Scientist: What surface does this nanobody cover on its target, the Paenibacillus chemotaxis protein CheW?

The target is MNEWGEEMTVRRLLPVTDTEEVGIVEFLLGNDLYCTYVQQVREVINTIPVTPVPLAHPYMEGLIQFRGEAIAVIDLAKCFGYPSARRTGQIQGKYIIAEMKNNKAAAFHVHEALRINQFNPAKMNQTIEAVQVQRGFSQRIVQVEGKLLVLLDFEKVIETISAD

The starting nanobody is EVQLVESGGGLVQAGGSLRLFCAASGFTISGFRMAWLRQAPGKRREWVALILTSGNTFYADSVKDRFTISRDNAKNTVSLQMNSLKPEDTAIYFCARNSPSGNALWGQGTQVTVSS

Backbone model:
């Protein structure tokens, strides 16, 4: 169990400035450290029952009902070549509920949600611009507190899945 | 005990190729992301290549399309294939085990010298 608890709202966890700091949510896929932009994240919740969708994209687990919305659940681990967090008889992981364009939301299924952090892309030792496309998904490497993290833009993940 | 040992460094002419190896002992690499870093004289140590537990790889812009990181979990080794070498690639190259907690294990490094 991480420090996020079951139903945690990420409304305004860190100050947002227009010039210097970028907030991130750190999470795990397998044993690898990832992050995404905090401004894209609405909430981190425990998993809830998923309704399968026939003929859905292989990376879509189905739909969940959350706070009056039907939200697509994306198997993010599977997108990047990890065992799915939705495996029979194992810990269920977490859903990162993210704001998408056009007032839509999506749930990203991860193995673990860890913490909120900040970095300043203008500071010399906090960013490394190494972009690589793997499995069709754009990924960036950033360095925060001496750790290398794979930074994902959840909107681009959805765009990649939708373009197929 | 727990250690990483780099090998395969040496002197090579610009445009040449070299393959570095990193042998791990005292732990298995399959559970860890592994990296290559380098340090040129008078410069800070810089990241070169990263391989995740998934097998996904990432490279610094300066070496992209010229260097390839790979791992062999059965042999407990990581390698770095370096092609189209340039004098600015001259450095001591280090293999590192990287963990989510931030603790890194380093080898002693292997010297690569690229002459023009």
């Amino acid at each position: 169990m991480n420090e996020w608890g079951e139903e945690m709202t990420v409304r305004r966890l860190l100050p947002v400035t227009d010039t210097e700091e970028v907030g991130i949510v750190e999470f795990l896929l397998g044993n690898d450290l990832y992050c995404t932009y905090v401004q894209q994240v609405r909430e981190v919740i425990n998993t809830i029952p998923v309704t399968p969708v026939p003929l859905a994209h292989p990376y879509m687990e189905g739909l969940i009902q959350f706070r009056g919305e039907a939200i697509a659940v994306i198997d993010l681990a599977k997108c990047f070549g990890y065992p799915s967090a939705r495996r029979t008889g194992q810990i269920q992981g977490k859903y990162i509920i993210a704001e998408m364009k056009n007032n839509k939301a999506a749930a990203f299924h991860v193995h673990e949600a860890l913490r909120i952090n900040q970095f300043n892309p203008a500071k010399m030792n906090q960013t490394i611009e190494a972009v690589q496309v793997q499995r069709g998904f754009s990924q960036r490497i950033v360095q925060v507190e001496g750790k290398l993290l794979v930074l994902l833009d959840f909107e681009k993940v959805i765009e990649t899945i939708s373009a197929d | 005990e727990v250690q990483l040992v780099e090998s395969g460094g040496g002197l090579v002419q610009a445009g040449g190729s070299l393959r570095l190896f990193c042998a791990a002992s005292g732990f298995t690499i399959s559970g860890f992301r592994m990296a290559w870093l380098r340090q040129a004289p008078g410069k800070r140590r810089e990241w070169v290549a990263l391989i995740l537990t998934s097998g996904n790889t990432f490279y610094a812009d300066s070496v992209k399309d010229r260097f390839t990181i790979s791992r062999d979990n059965a042999k407990n080794t990581v390698s770095l294939q370096m092609n189209s070498l340039k004098p600015e690639d001259t450095a001591i190259y280090f293999c590192a085990r990287n963990s989510p907690s931030g603790n890194a294990l380093w080898g002693q490094g292997t010297q690569v010298t690229v002459s023009s």

Colleague: Mostly strands and loops, where CheW's hydrophobic I141, L148 and V150 lie among polar residues such as D32 and Q134. Numbering runs sequentially along each chain, without an antibody scheme. Every structure and effect on binding here is a computed estimate, not a measurement.

Scientist: How do you rate L52Y with Y59P in the nanobody?

Colleague: Harmful to predicted binding. In CDR2, L52 rests against CheW's D32 and Y34, while Y59 grazes its A130 and Q132. The mutant cannot be placed reliably. Tyrosine may crowd the interface, or proline may distort the backbone.

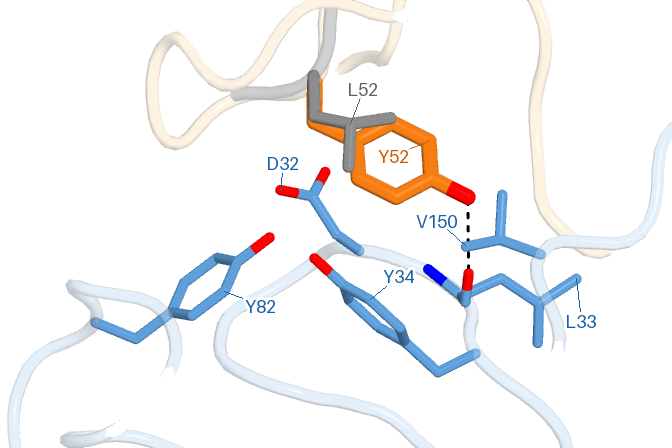
L52Y, with the old side chain gray, the new one orange and target residues, including D32 and Y34, blue. Throughout, dashed lines are the polar contacts of just the one model drawn; some don't hold up in repeat predictions, and the text doesn't count them.

Scientist: Does the L50K, S54R mutant hold on more tightly?

Colleague: Seemingly not; its predicted grip loosens greatly. In CDR2, L50 brushes CheW's I141 and L148, and S54 hydrogen-bonds to its D32 and Y82. No dependable arrangement emerges, perhaps because long, charged side chains fit these spots poorly.

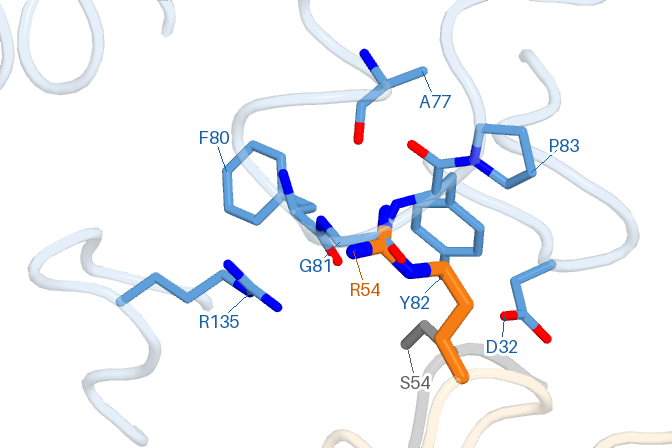
S54R laid onto the earlier pose, near target D32, F80 and Y82.

Scientist: Is the N56T, T57S mutant a stronger binder than the best design so far, or a weaker one?

Colleague: Neither; it is predicted to bind about equally. N56 bonds to the backbone of CheW's F80, whereas T56 bonds to its Q134, and S57 loses T57's backbone bond to that glutamine. The nanobody shifts, with gains and losses that apparently cancel, so the starting design stays.

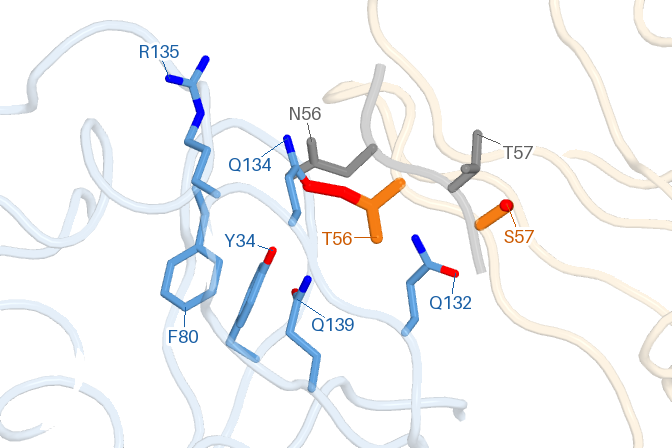
N56T and T57S near target F80, Q132 and Q134.

Scientist: Does S54G make it a weaker binder?

Colleague: Yes, weaker in the prediction. Glycine removes the side chain that meets CheW's Y82 and makes the loop more flexible. Either could explain why the mutant's placement is uncertain.

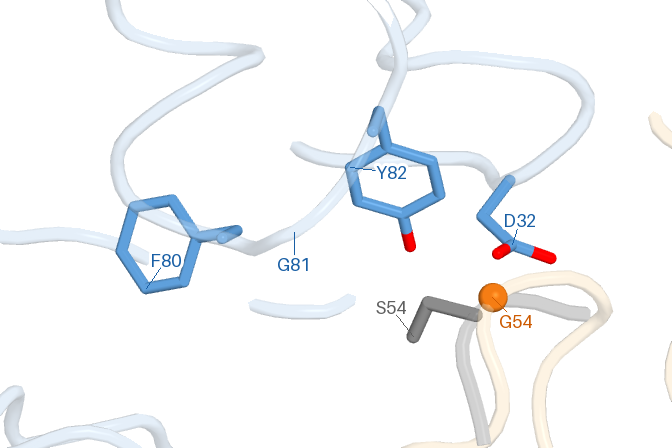
S54G near target D32 and Y82.

Scientist: What happens to binding with L52P and T53G?

Colleague: It is expected to fall steeply, with no trustworthy pose. Both original residues touch CheW's D32, and T53 hydrogen-bonds to it through backbone and side chain. A rigid proline beside a flexible glycine may reshape this stretch.

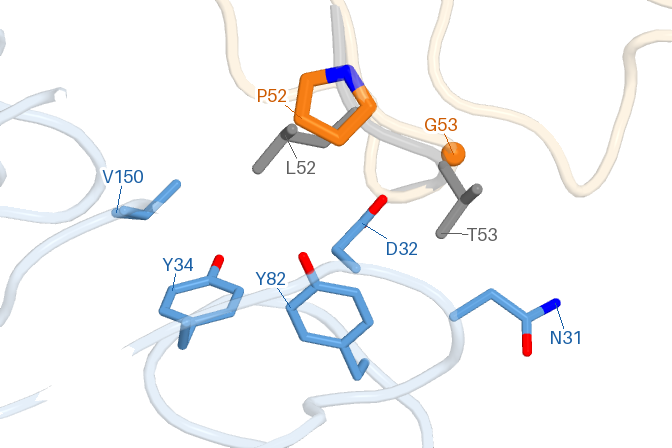
L52P and T53G laid onto the earlier pose, near target D32 and Y34.

Scientist: G102E: keep or toss?

Colleague: Keep; predicted binding improves greatly, making this the best design so far. In CDR3, G102 skims CheW's K147, and the glutamate has no lasting partner. The pose shifts, bringing framework R44 to CheW's N125, and E46 and W47 to its Q126, while W47 leaves its I128 and A130. The mutated residue's own contacts don't explain the gain.

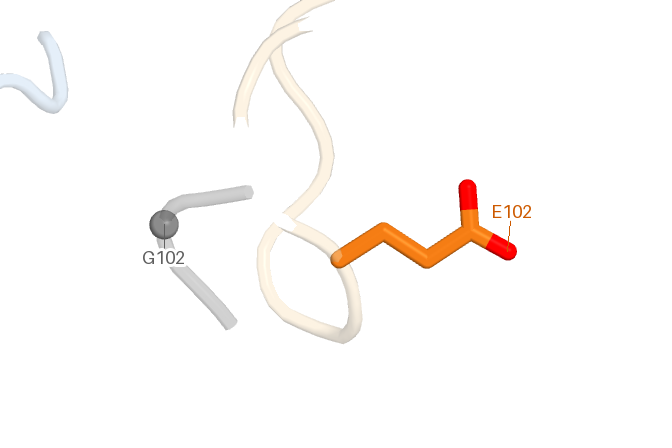
G102E, with the old binder laid onto the new pose and no target residue close enough to draw.

Scientist: How do you rate adding S54N and N56F?

Colleague: Beneficial, by the prediction, and both carry forward. S54 by now only leans on CheW's Y82; N54 also hydrogen-bonds to it and takes over N56's bond to the target's F80 backbone. F56 lies against CheW's F80, Q134, R135 and Q139. The recent framework contacts vanish, but retaining a polar bond while adding an aromatic ring plausibly outweighs that.

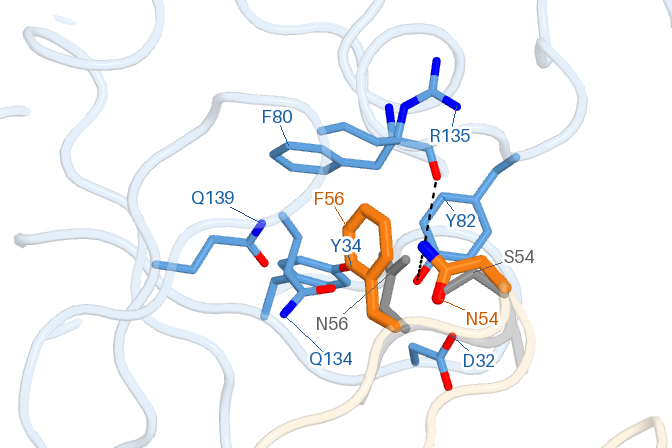
S54N and N56F near target F80, Y82, Q134, R135 and Q139.

Scientist: Does the L52G, T57R mutant grip more tightly?

Colleague: Seemingly not; its modelled hold is far looser. R57 keeps the backbone bond to CheW's Q134, but G52 hardly reaches its D32, where leucine sat snugly. Lost packing is a plausible cause, though arginine may contribute.

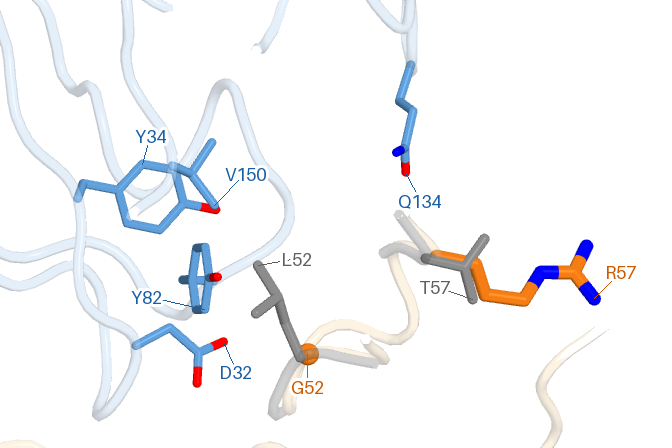
L52G and T57R near target D32, Y34 and Q134.

Scientist: Stronger or weaker with T53K and N54H?

Colleague: Much weaker, as computed, and without a reliable pose. T53 and N54 make hydrogen bonds to CheW's D32, F80 and Y82, which larger residues may be unable to reproduce, even with lysine's charge complementing the aspartate.

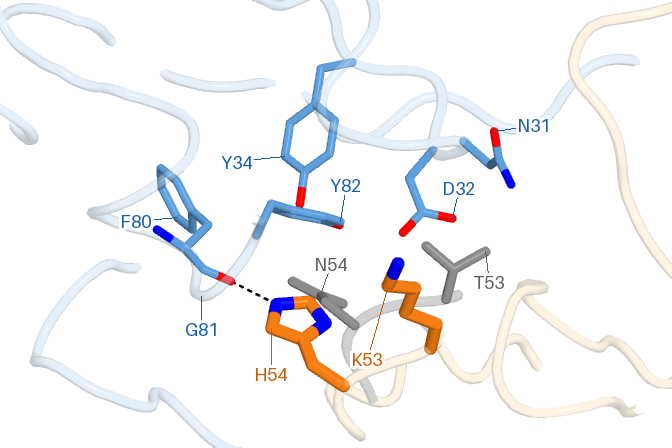
T53K and N54H near target D32, F80 and Y82.

Scientist: Does N54D weaken binding?

Colleague: Yes, the predicted loss is large, and the placement becomes uncertain. Aspartate matches asparagine's size, but its side chain cannot donate a hydrogen bond to CheW's F80 backbone. It would also put negative charge near the target's D32.

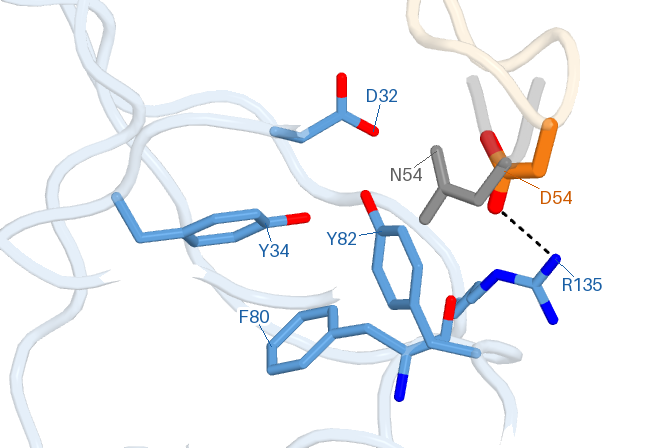
N54D near target D32, F80 and Y82.

Scientist: What happens with L52N and F56Q?

Colleague: Predicted binding drops sharply. N52 still touches CheW's D32, but Q56 trades the ring's broad contact for a hydrogen bond to its Y34, and the nanobody's L50 leaves the target's L148. That bond seems poor compensation for the lost packing.

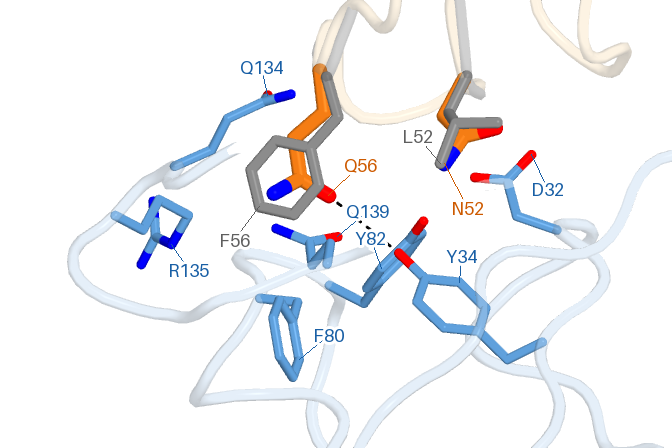
L52N and F56Q near target D32, Y34, F80 and Q134.

Scientist: T53G with P100E: keep or toss?

Colleague: Toss; computed binding is far worse. G53 retains only the backbone bond to CheW's D32. In CDR3, P100 rests on the target's L28, whereas E100 merely grazes its G146. Either loss could matter.

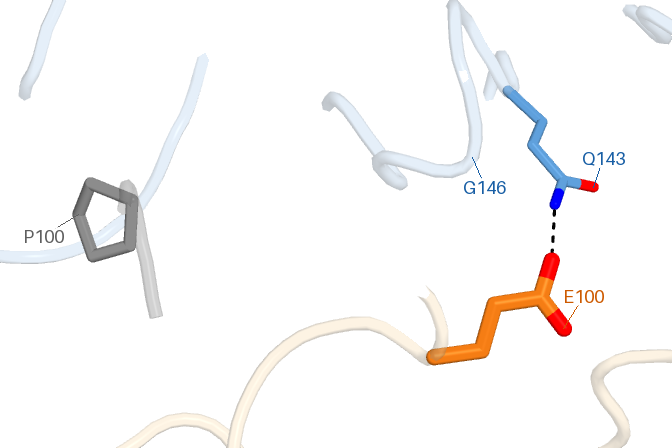
P100E near target Q143 and G146, with the old binder laid onto the new pose.

Scientist: How do you rate R33M with N98F?

Colleague: Beneficial in the prediction, and this becomes the best design so far. In CDR1, R33's bond to the backbone of CheW's L148 gives way to methionine nestling against its D32, L33 and L148. In CDR3, N98 scarcely reaches the target's G146, while F98 meets its L148. Covering that leucine with nonpolar groups probably helps, though neither mutation can be credited alone.

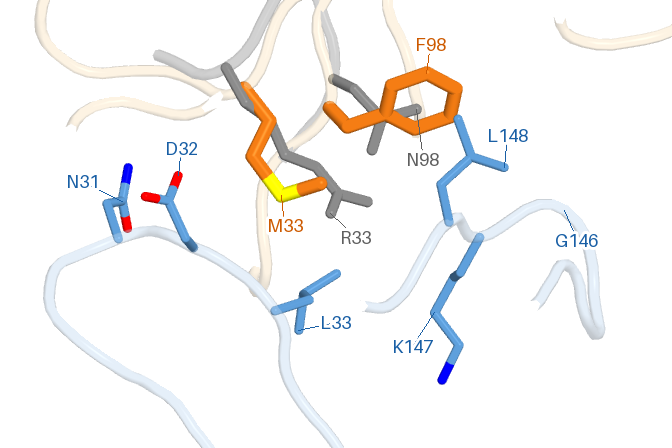
R33M and N98F near target D32, L33 and L148.

Scientist: Does the M33K, L50G mutant hold on more tightly?

Colleague: Seemingly not; a far looser grip is predicted. K33 restores the bond to CheW's L148 backbone but gives up methionine's packing, and G50 loses leucine's contact with that same residue. Both apparently uncover hydrophobic surface.

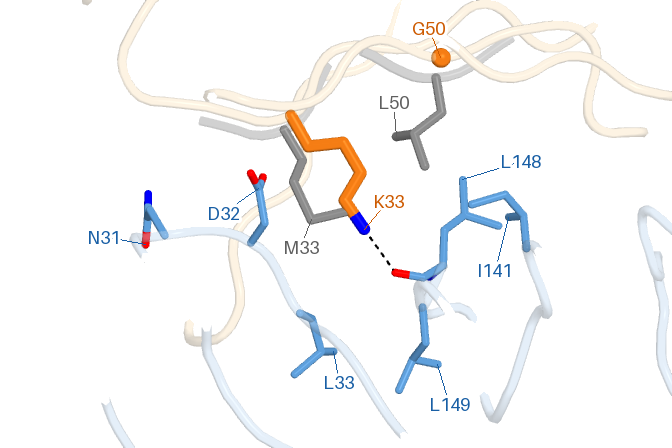
M33K and L50G near target L33, I141 and L148.

Scientist: Is the L50E, L52T mutant stronger or weaker?

Colleague: Far weaker, as modelled. E50 only skims CheW's I141, L148 and V150, an unfriendly setting for a charge. T52 keeps contact with the target's D32 but loses its Y34 and V150. The pose also shifts, taking M33 off CheW's D32 and L33.

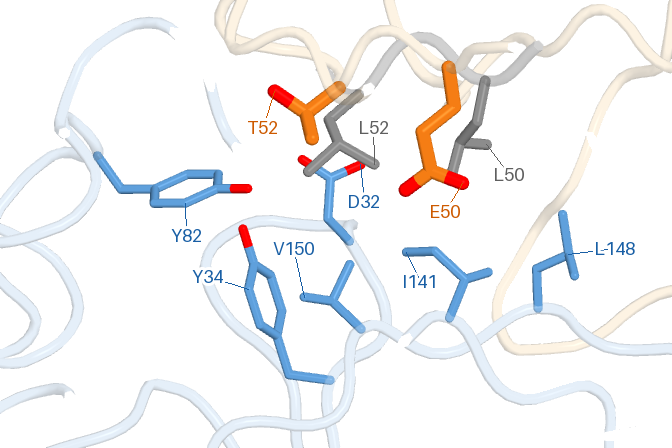
L50E and L52T near target D32, Y34, L148 and V150.

Scientist: Do T53Y and F98Y weaken binding?

Colleague: Yes, greatly, in the prediction. Y53 reaches CheW's N31 and Y82 but lacks threonine's side-chain bond to its D32. Y98 keeps the target's L148 and adds its K147, while the nanobody's M33, L52 and P100 lose contacts. The extra bulk may disturb the surrounding fit.

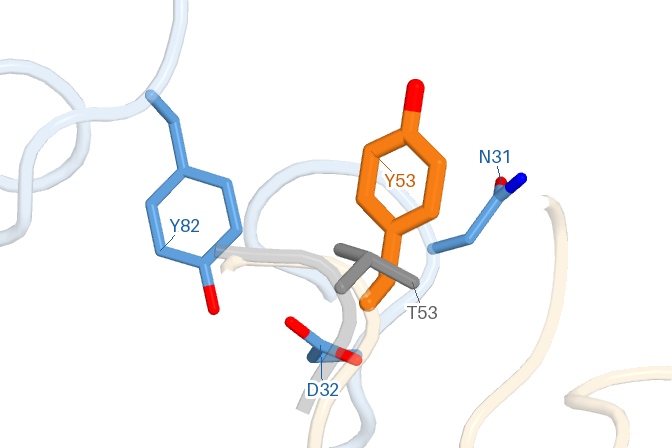
T53Y near target N31, D32 and Y82.

Scientist: What happens to binding with M33E?

Colleague: It is expected to go down. Methionine's contacts with CheW's D32, L33 and L148 are replaced by a negative charge close to that aspartate, suggesting repulsion on top of lost packing.

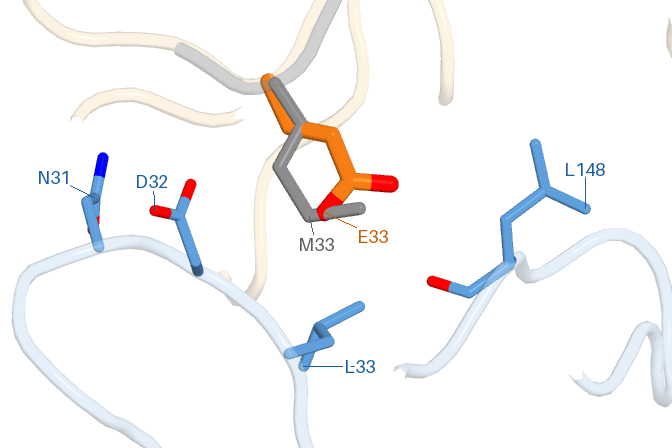
M33E near target D32, L33 and L148.

Scientist: F98L with P100A: keep or toss?

Colleague: Either; predicted binding is about the same, so F98 and P100 stay. L98 still meets CheW's L148, and A100 keeps its L33 while losing its L28 and N31. Smaller nonpolar residues seem tolerable here.

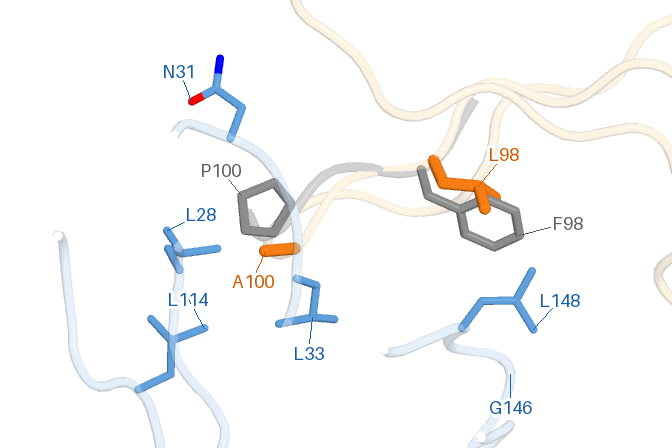
F98L and P100A near target L28, L33 and L148.

Scientist: Which design is best overall?

Colleague: The one carrying R33M, S54N, N56F, N98F and G102E. It is predicted to bind far better than the start, with a confidently modelled interface.

Its sequence is EVQLVESGGGLVQAGGSLRLFCAASGFTISGFMMAWLRQAPGKRREWVALILTNGFTFYADSVKDRFTISRDNAKNTVSLQMNSLKPEDTAIYFCARFSPSENALWGQGTQVTVSS

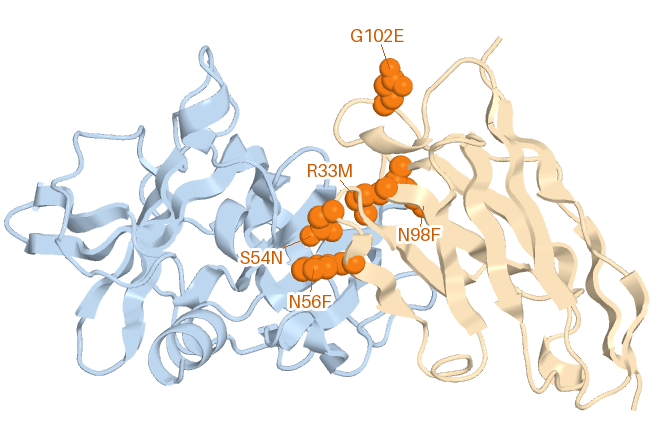
The final complex, with the target pale blue, the binder pale orange and side chains that differ from the start as orange spheres.

Scientist: So what does CheW want from a binder?

Colleague: The predictions favor an interface built around CDR2. Compact polar residues suit its hydrogen bonds: T53 for CheW's D32, and N54 for its F80 backbone and Y82. Around them go leucines at 50 and 52, aromatic F56 against the target's F80 and Q134, and the unmutated F58 over its I141 and V150. M33 and a nonpolar residue at 98 cover CheW's L148. Glutamate at 102 is favored too, for unclear reasons.

They argue against glycine at 54 and negative charge at 33 or 54, near CheW's D32. Less certainly, because those mutations come in pairs, they also disfavor charge at 50, shrinking either leucine, losing the ring at 56, and glycine or bulky residues at 53.